Mutating a minibinder against a DUF4304 domain-containing protein

The target is a DUF4304 domain-containing protein from Thermoactinomycetaceae.

Target sequence: MDRKIKSLLQEGINLEKENVIQHFRYLLQYPFHPDTTFILLEIRGDRGIFGATITPMNGFEEQLNIDANGEDPKVGSFGFYAYEKMEQVLPPEEFEKLEEDEELVEEMDSYVKDYFVPFFQECFNKAGGKNSKLPYYLGYTNGDVYDLISERWINSLI

Starting binder sequence: SELTKLYYALKEEAAAEIKEYLRKGDFYEALVVLYTNKRVIRRMGASEELIKKIMNELKKEVGM

Folding the sequences together gives this model.
């Protein structure tokens, strides 16, 4: 994949950088239920539209639907349009051809999912997340789990 | 034009759906509705100038 396309995809994701940092700051002060053992950010999306659902967990088998105050957790979510900068910079006809090329779209989607690791790590660190008492994990559909505190891949199912 | 009226009807429908997803805190699904609407009107033949106008209005209306 062209280096220009990689750069534009990163730029598109980084448009959300300040919002993500601020949201992590909010989460780090949030009154999660005392049974919470980690926070899961579940990565999803394709075709340039991506997001992360945020779920307080008690072990990998239990999602917590209640916070420390007995209410639904007000955790929000993350959302990204990875093609924002490509669409601004490229001629419309060129962008449409990229978007119609299924093999390239799959390659771009894979690249964006990989890029989320250093992206979220930077935002988490800037928000002060490394001082958190709760682990924050990035979860992928293939079962891979990345720990933002230890900065290591872990195996959630083992 | 008749197509322009259709584009604005689609915008109103998208705005309602986006607002509901944002109320639930589901930004991913809100973005799906937003950018699906853009792709649909572009495929229906809307000019890039009109697409930018409609998308800016839609984002402003829903607070994105």
């Amino acid at each position: 994949m062209d280096r220009k396309i990689k750069s534009l995809l990163q730029e598109g994701i980084n448009l959300e950088k300040e919002n993500v940092i601020q949201h992590f700051r909010y989460l780090l002060q949030y009154p999660f239920h005392p049974d919470t053992t980690f926070i899961l950010l579940e990565i999803r999306g394709d075709r340039g539209i991506f997001g992360a659902t945020i779920t307080p967990m008690n072990g990998f088998e239990e999602q917590l639907n209640i916070d420390a105050n007995g209410e639904d957790p007000k955790v929000g979510s993350f959302g990204f349009y990875a093609y924002e900068k490509m669409e601004q910079v490229l001629p419309p006809e060129e962008f449409e051809k990229l978007e119609e090329d299924e093999e390239l779209v799959e390659e771009m989607d894979s690249y964006v999912k990989d890029y989320f690791v250093p992206f979220f790590q930077e935002c988490f660190n800037k928000a002060g997340g490394k001082n958190s008492k709760l682990p924050y994990y990035l979860g992928y559909t293939n079962g891979d789990v990345y720990d933002l505190i230890s900065e290591r891949w872990i195996n959630s199912l083992i | 034009s008749e197509l322009t009226k259709l584009y604005y009807a689609l915008k109103e429908e998208a705005a309602a759906e986006i607002k509901e997803y944002l109320r639930k805190g589901d930004f991913y699904e809100a973005l799906v509705v937003l950018y699906t609407n853009k792709r649909v009107i572009r495929r229906m033949g809307a000019s890039e100038e009109l697409i930018k106008k409609i998308m800016n209005e839609l984002k402003k209306e829903v607070g994105m």

All structures and binding effects described here are computed predictions, and none has been measured.

Does K38R impair binding of this binder to the target?

Prediction: Yes, severely. In the binder's second helix, Lys38 forms a salt bridge with the target's Glu87, whereas the mutant cannot be placed reliably on the target. Arginine keeps the positive charge, so its greater length or broader tip may be what fits poorly. The starting design remains the running best.

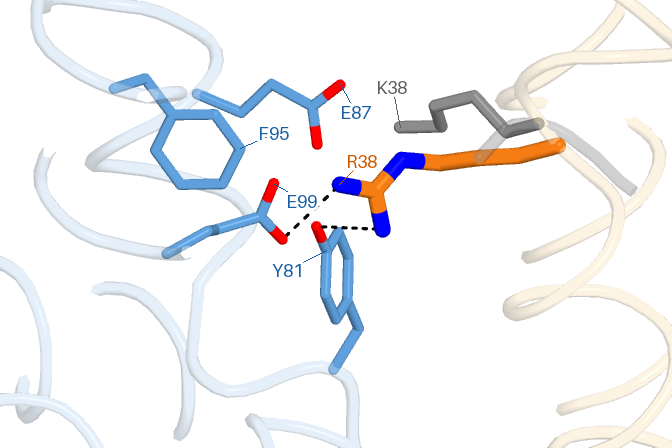
K38R near target Tyr81, Glu87, Phe95 and Glu99, with the old side chain in gray, the new one in orange and target residues in blue. Each close-up shows one of several predicted models, with close polar atoms joined by dashes; the text goes by what most predictions agree on, which may be fewer bonds.

Does the V32I mutant show enhanced affinity over the running best?

Prediction: No, affinity is comparable. Valine and isoleucine at this second-helix position both only graze the target's Ile49. The binder shifts, gaining contacts such as its Phe27 against target Gly51 and Thr53, but losing backbone hydrogen bonds to target Ser77. The gains and losses may cancel, and the mutation is not kept.

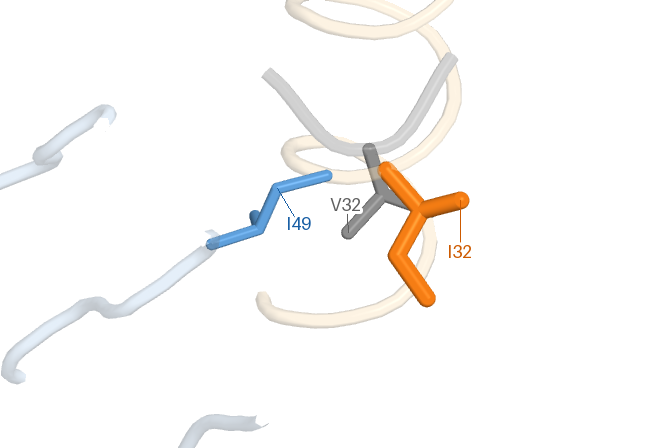
V32I beside target Ile49.

Is binding to the target worse or better with Y28L?

Prediction: Far worse. Tyr28, early in the binder's second helix, lies against target Arg44, Gly45, Ile49, Phe50 and Gly51. With leucine, no convincing complex emerges. Glycines leave the target's backbone exposed, and a flat ring probably covers such a surface better than a branched side chain. Tyrosine stays.

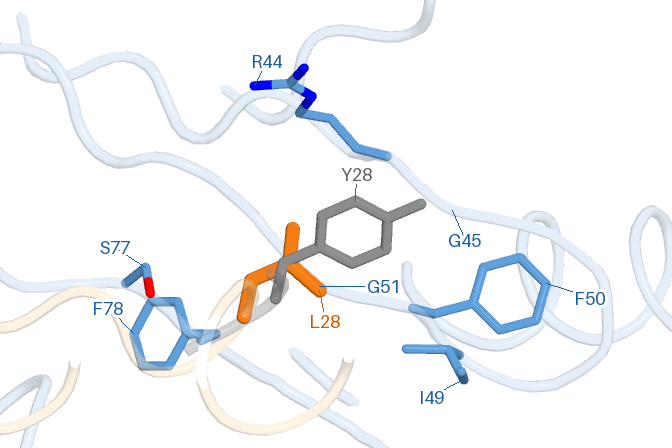
Y28L among target residues including Arg44, Gly45, Ile49, Phe50 and Gly51.

Would R39N likely compromise the binder's hold on the target?

Prediction: Yes, badly. From the binder's second helix, Arg39 hydrogen-bonds to the backbone of target Arg47 and forms a salt bridge with target Glu99. The mutant has no dependable binding position, plausibly because asparagine lacks both the reach and the charge for these links. It is set aside.

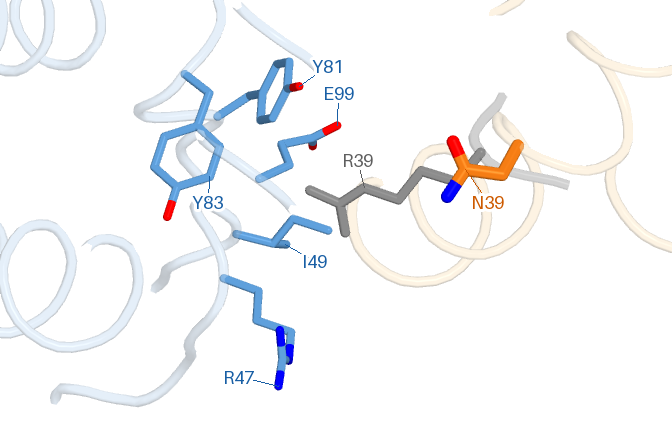
R39N with target Arg47, Ile49 and Glu99.

Does E48L favour binding or disfavour it?

Prediction: It strongly disfavours it. Glu48, in the binder's third helix, rests on target Pro92, close to the like charge of target Glu96. Leucine removes that possible repulsion but touches target Gln88 instead. Although new contacts appear elsewhere, binder Gly25, Tyr35 and Arg39 lose hydrogen bonds, which may outweigh any benefit. Glutamate is retained.

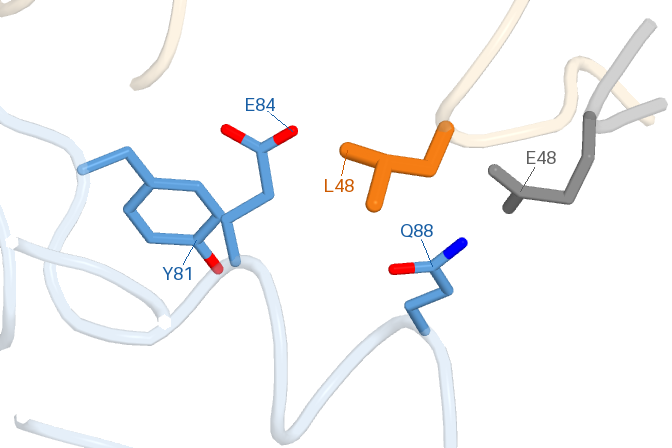
E48L near target Tyr81, Glu84 and Gln88, with the old binder laid onto the new pose.

Does R39T strengthen how the binder holds onto the target?

Prediction: No, binding gets much weaker. Without binder Arg39 linking to target Arg47 and Glu99, the complex again becomes uncertain. Threonine, like asparagine, is short and neutral, suggesting that polarity alone cannot replace a long, positive side chain here. Arginine stays.

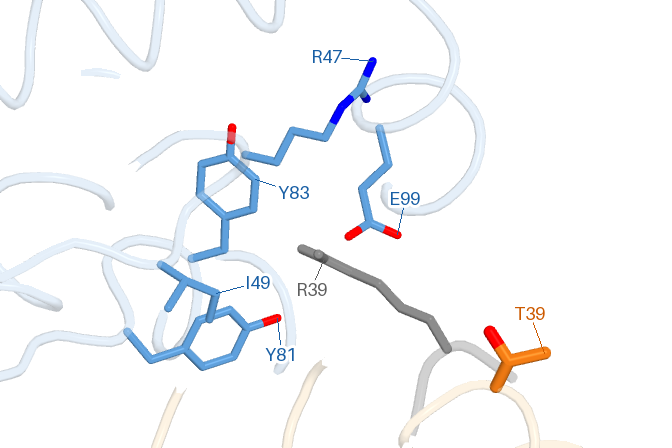
R39T with target Arg47, Ile49 and Glu99.

Does V40A impair binding to the target?

Prediction: Yes, greatly. Val40, in the binder's second helix, makes no lasting contact with the target, yet the alanine mutant finds no reliable fit. Interface contacts do not explain this, though valine may support the binder's own fold. The mutation is dropped.

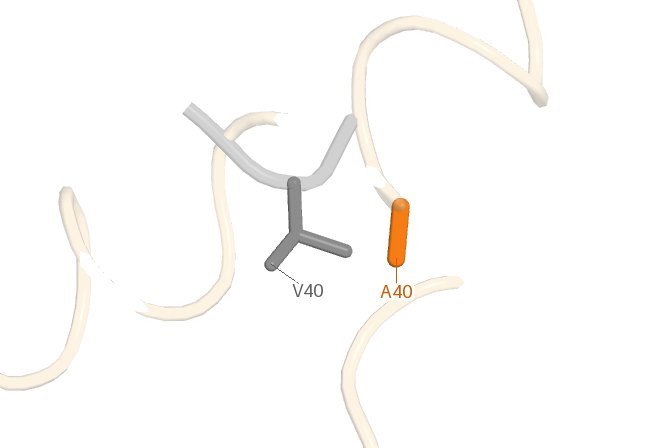
V40A laid onto the earlier design's pose, with no target residue close enough to draw.

Does the R42N mutant show enhanced affinity over the running best?

Prediction: No, affinity is sharply diminished. Arg42, in the binder's second helix, shares the target's Glu87 as a salt-bridge partner with binder Lys38. Neutral asparagine cannot form that bridge, which may be why the mutant's placement is uncertain. The starting design is still the running best.

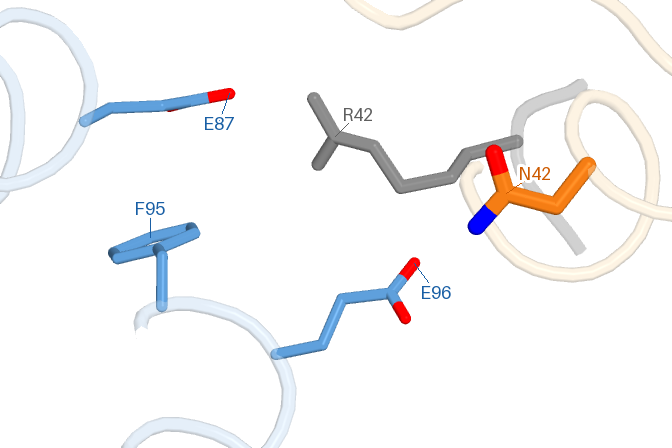
R42N laid onto the earlier design's pose, near target Glu87, Phe95 and Glu96.

Is binding worse or better with K60A?

Prediction: Better. Neither lysine nor alanine at this third-helix position touches the target steadily, so the effect seems indirect. Binder Asp26 and the backbone of binder Tyr28 gain hydrogen bonds to target Ser77, while binder Gly25 loses its own. The binder's Phe27 also meets target Glu16, and its Tyr28 leaves target Gly45. This mutant becomes the running best.

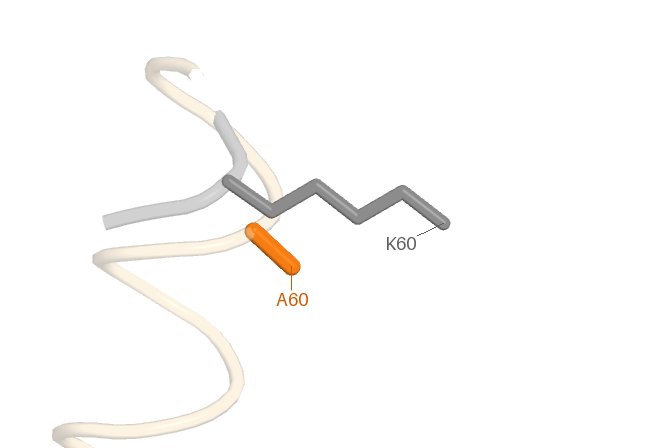
K60A, with no target residue close enough to draw.

Would K5E, F27R and R43K together likely compromise the binder's hold?

Prediction: Unlikely; the hold would probably tighten. At the start of the binder's second helix, Phe27 lies against target Glu16 and Gly79, its backbone bonded to target Ser77. Arginine preserves these contacts, adding a salt bridge to Glu16 and a backbone-to-backbone hydrogen bond with Ser77. Binder Lys59 also gains a salt bridge with target Glu84. Binder positions 5 and 43, in the first and second helices, have no steady target contact before or after. This mutant alone cannot apportion credit, and all three mutations are carried forward.

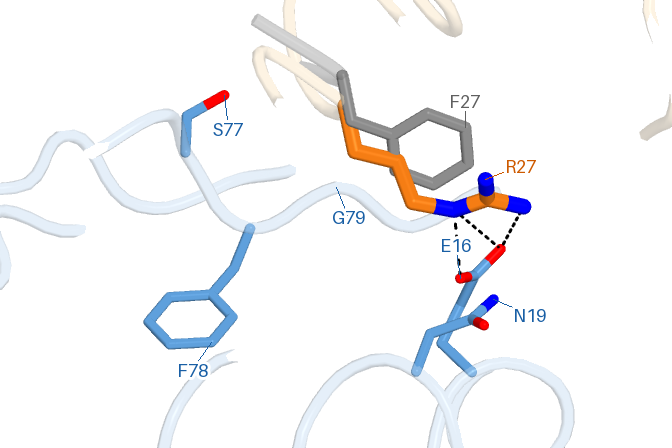
F27R with target Glu16, Asn19, Ser77, Phe78 and Gly79.

Does V32W favour binding or disfavour it?

Prediction: Neither, it seems. Tryptophan settles against target Ile49, which binder Val32 only brushes, and binder Glu29 gains a hydrogen bond to target Ser77. As with isoleucine, extra bulk brings no clear predicted benefit, so this position appears tolerant of hydrophobic size. Valine stays.

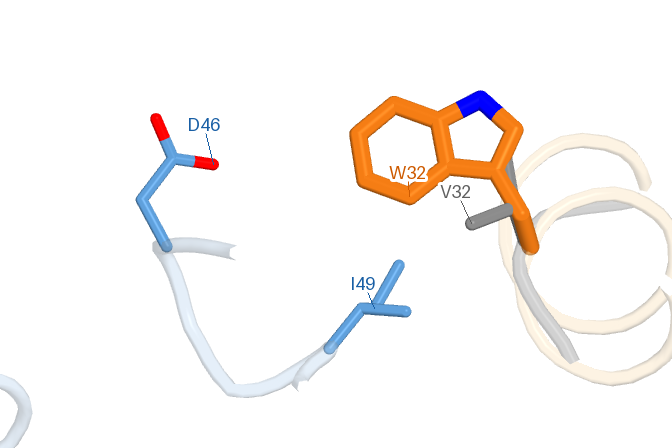
V32W beside target Asp46 and Ile49.

Does R27F strengthen the binder's hold on the target?

Prediction: No, binding gets far weaker. Restoring phenylalanine keeps a backbone hydrogen bond to target Ser77 and contact with target Gly79. It gives up the packing and salt bridge with target Glu16, along with the backbone-to-backbone bond to Ser77. Because K5E and R43K remain, this reversal isolates binder Arg27 as important, probably through its charge pairing. Arginine is retained.

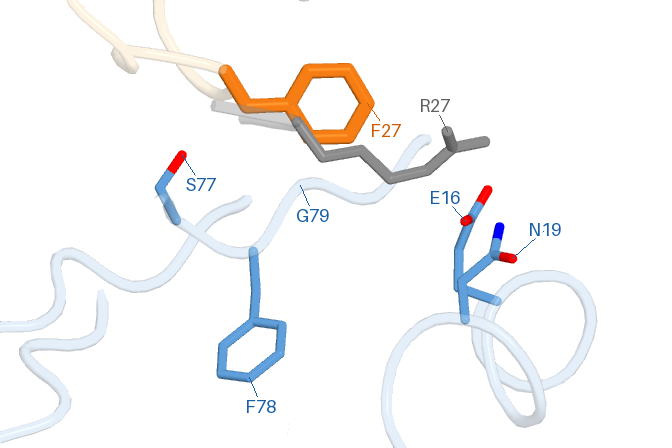
R27F with target Glu16, Asn19, Ser77, Phe78 and Gly79.

Does Y28I impair binding to the target?

Prediction: Yes, severely. In the running best, binder Tyr28 covers target Arg44, Ile49, Phe50 and Gly51, and its backbone bonds to target Ser77. Isoleucine keeps only the Arg44 and Gly51 contacts, and the binder sits differently. Taken with leucine, this suggests that a branched hydrophobic side chain cannot stand in for the ring. The mutation is discarded.

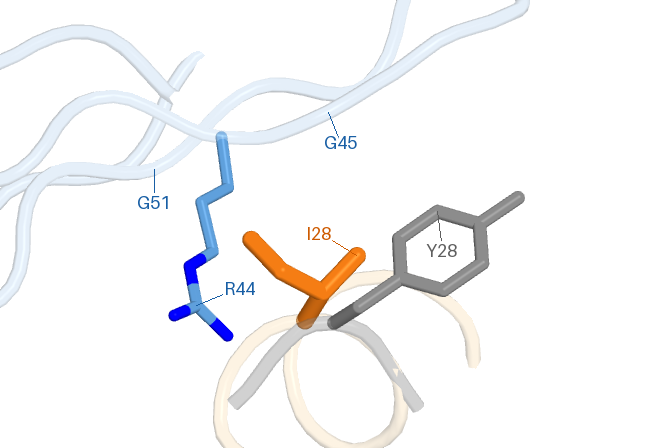
Y28I near target Arg44, Gly45 and Gly51, with the old binder laid onto the new pose.

Does the L31F mutant show enhanced affinity over the running best?

Prediction: Yes, affinity is enhanced. Leu31, in the binder's second helix, touches target Gly79 and Phe80. Phenylalanine keeps both and extends to target Glu16 and Tyr81, so the broader ring probably fills this patch more completely. Elsewhere, binder Glu48 gains contact with target Pro92, while binder Tyr28 loses target Ile49. The mutant becomes the running best.

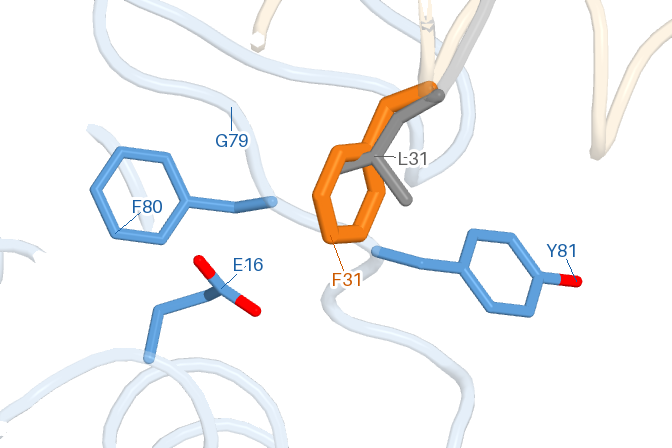
L31F with target Glu16, Gly79, Phe80 and Tyr81.

Is binding worse or better with Y28F?

Prediction: Neither; it is about the same. Like tyrosine, phenylalanine lies on target Arg44, Phe50 and Gly51 and keeps the backbone hydrogen bond to target Ser77. Set beside the leucine and isoleucine results, this implies that the aromatic ring matters and the hydroxyl is dispensable. The running best keeps tyrosine.

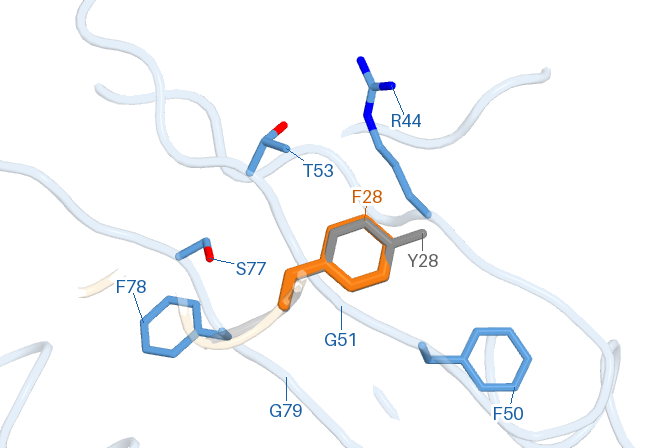
Y28F among target residues including Arg44, Phe50, Gly51 and Ser77.

Would F31E likely compromise the binder's hold on the target?

Prediction: Yes, the hold would likely weaken. Glutamate still touches target Gly79 and Phe80 but loses the ring's packing against target Tyr81 and Glu16. It also brings a negative charge close to Glu16, so repulsion may add to the cost of poorer packing. Phenylalanine stays.

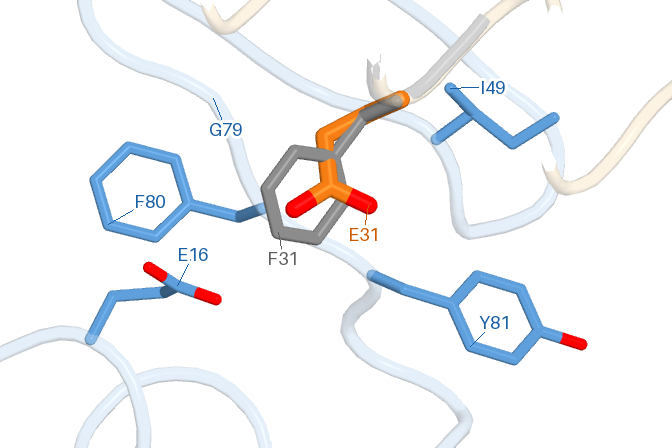
F31E with target Glu16, Ile49, Gly79, Phe80 and Tyr81.

Does E13I favour binding or disfavour it?

Prediction: Apparently neither. Position 13 lies in the binder's first helix and makes no persistent target contact as glutamate or isoleucine, which may be why exchanging a charge for a hydrophobic group matters little. The mutation is not adopted.

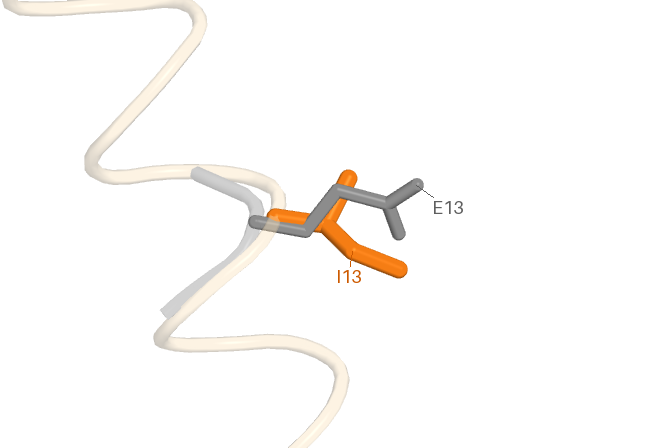
E13I, with no target residue close enough to draw.

The best design overall carries K5E, F27R, L31F, R43K and K60A. It is predicted to bind far better than the starting design, and its interface is modelled with confidence.

Final binder sequence: SELTELYYALKEEAAAEIKEYLRKGDRYEAFVVLYTNKRVIRKMGASEELIKKIMNELKAEVGM

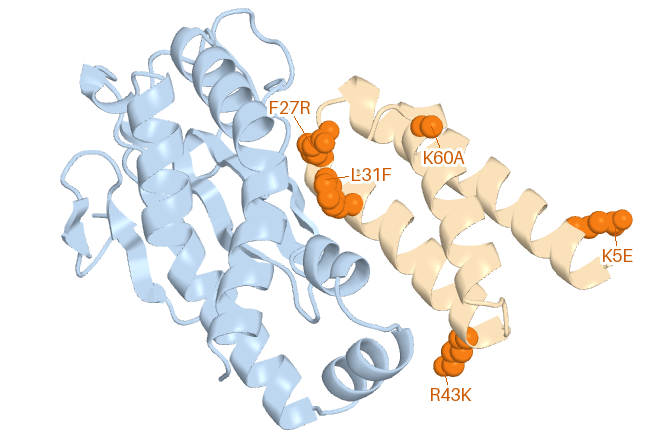
The whole final complex, with the target in pale blue, the binder in pale orange and side chains that differ from the start as orange spheres.

The predictions favour a binder whose second helix combines aromatic packing with well-placed positive charges. Binder position 28 calls for tyrosine or phenylalanine over target Arg44, Phe50 and Gly51, and position 31 does best with phenylalanine against target Glu16 and Gly79 to Tyr81. The binder's Arg27 pairs with target Glu16, its Lys38 and Arg42 with target Glu87, and its Arg39 with target Glu99.

Around these, binder residues 25 to 28 hydrogen-bond to target Ser77, and binder Glu48 rests on target Pro92. Binder Tyr35 lies on target Ile49 and Tyr81 and joins binder Lys59 in engaging target Glu84, though neither binder residue is tested by mutation. Away from the interface, the predictions favour valine at binder position 40 and alanine at 60.

They argue against branched aliphatic side chains at binder position 28, a negative charge at 31, phenylalanine at 27, short neutral residues at 39 or 42, and leucine at 48. Even keeping the charge is no guarantee, since position 38 strongly prefers lysine to arginine in the predictions.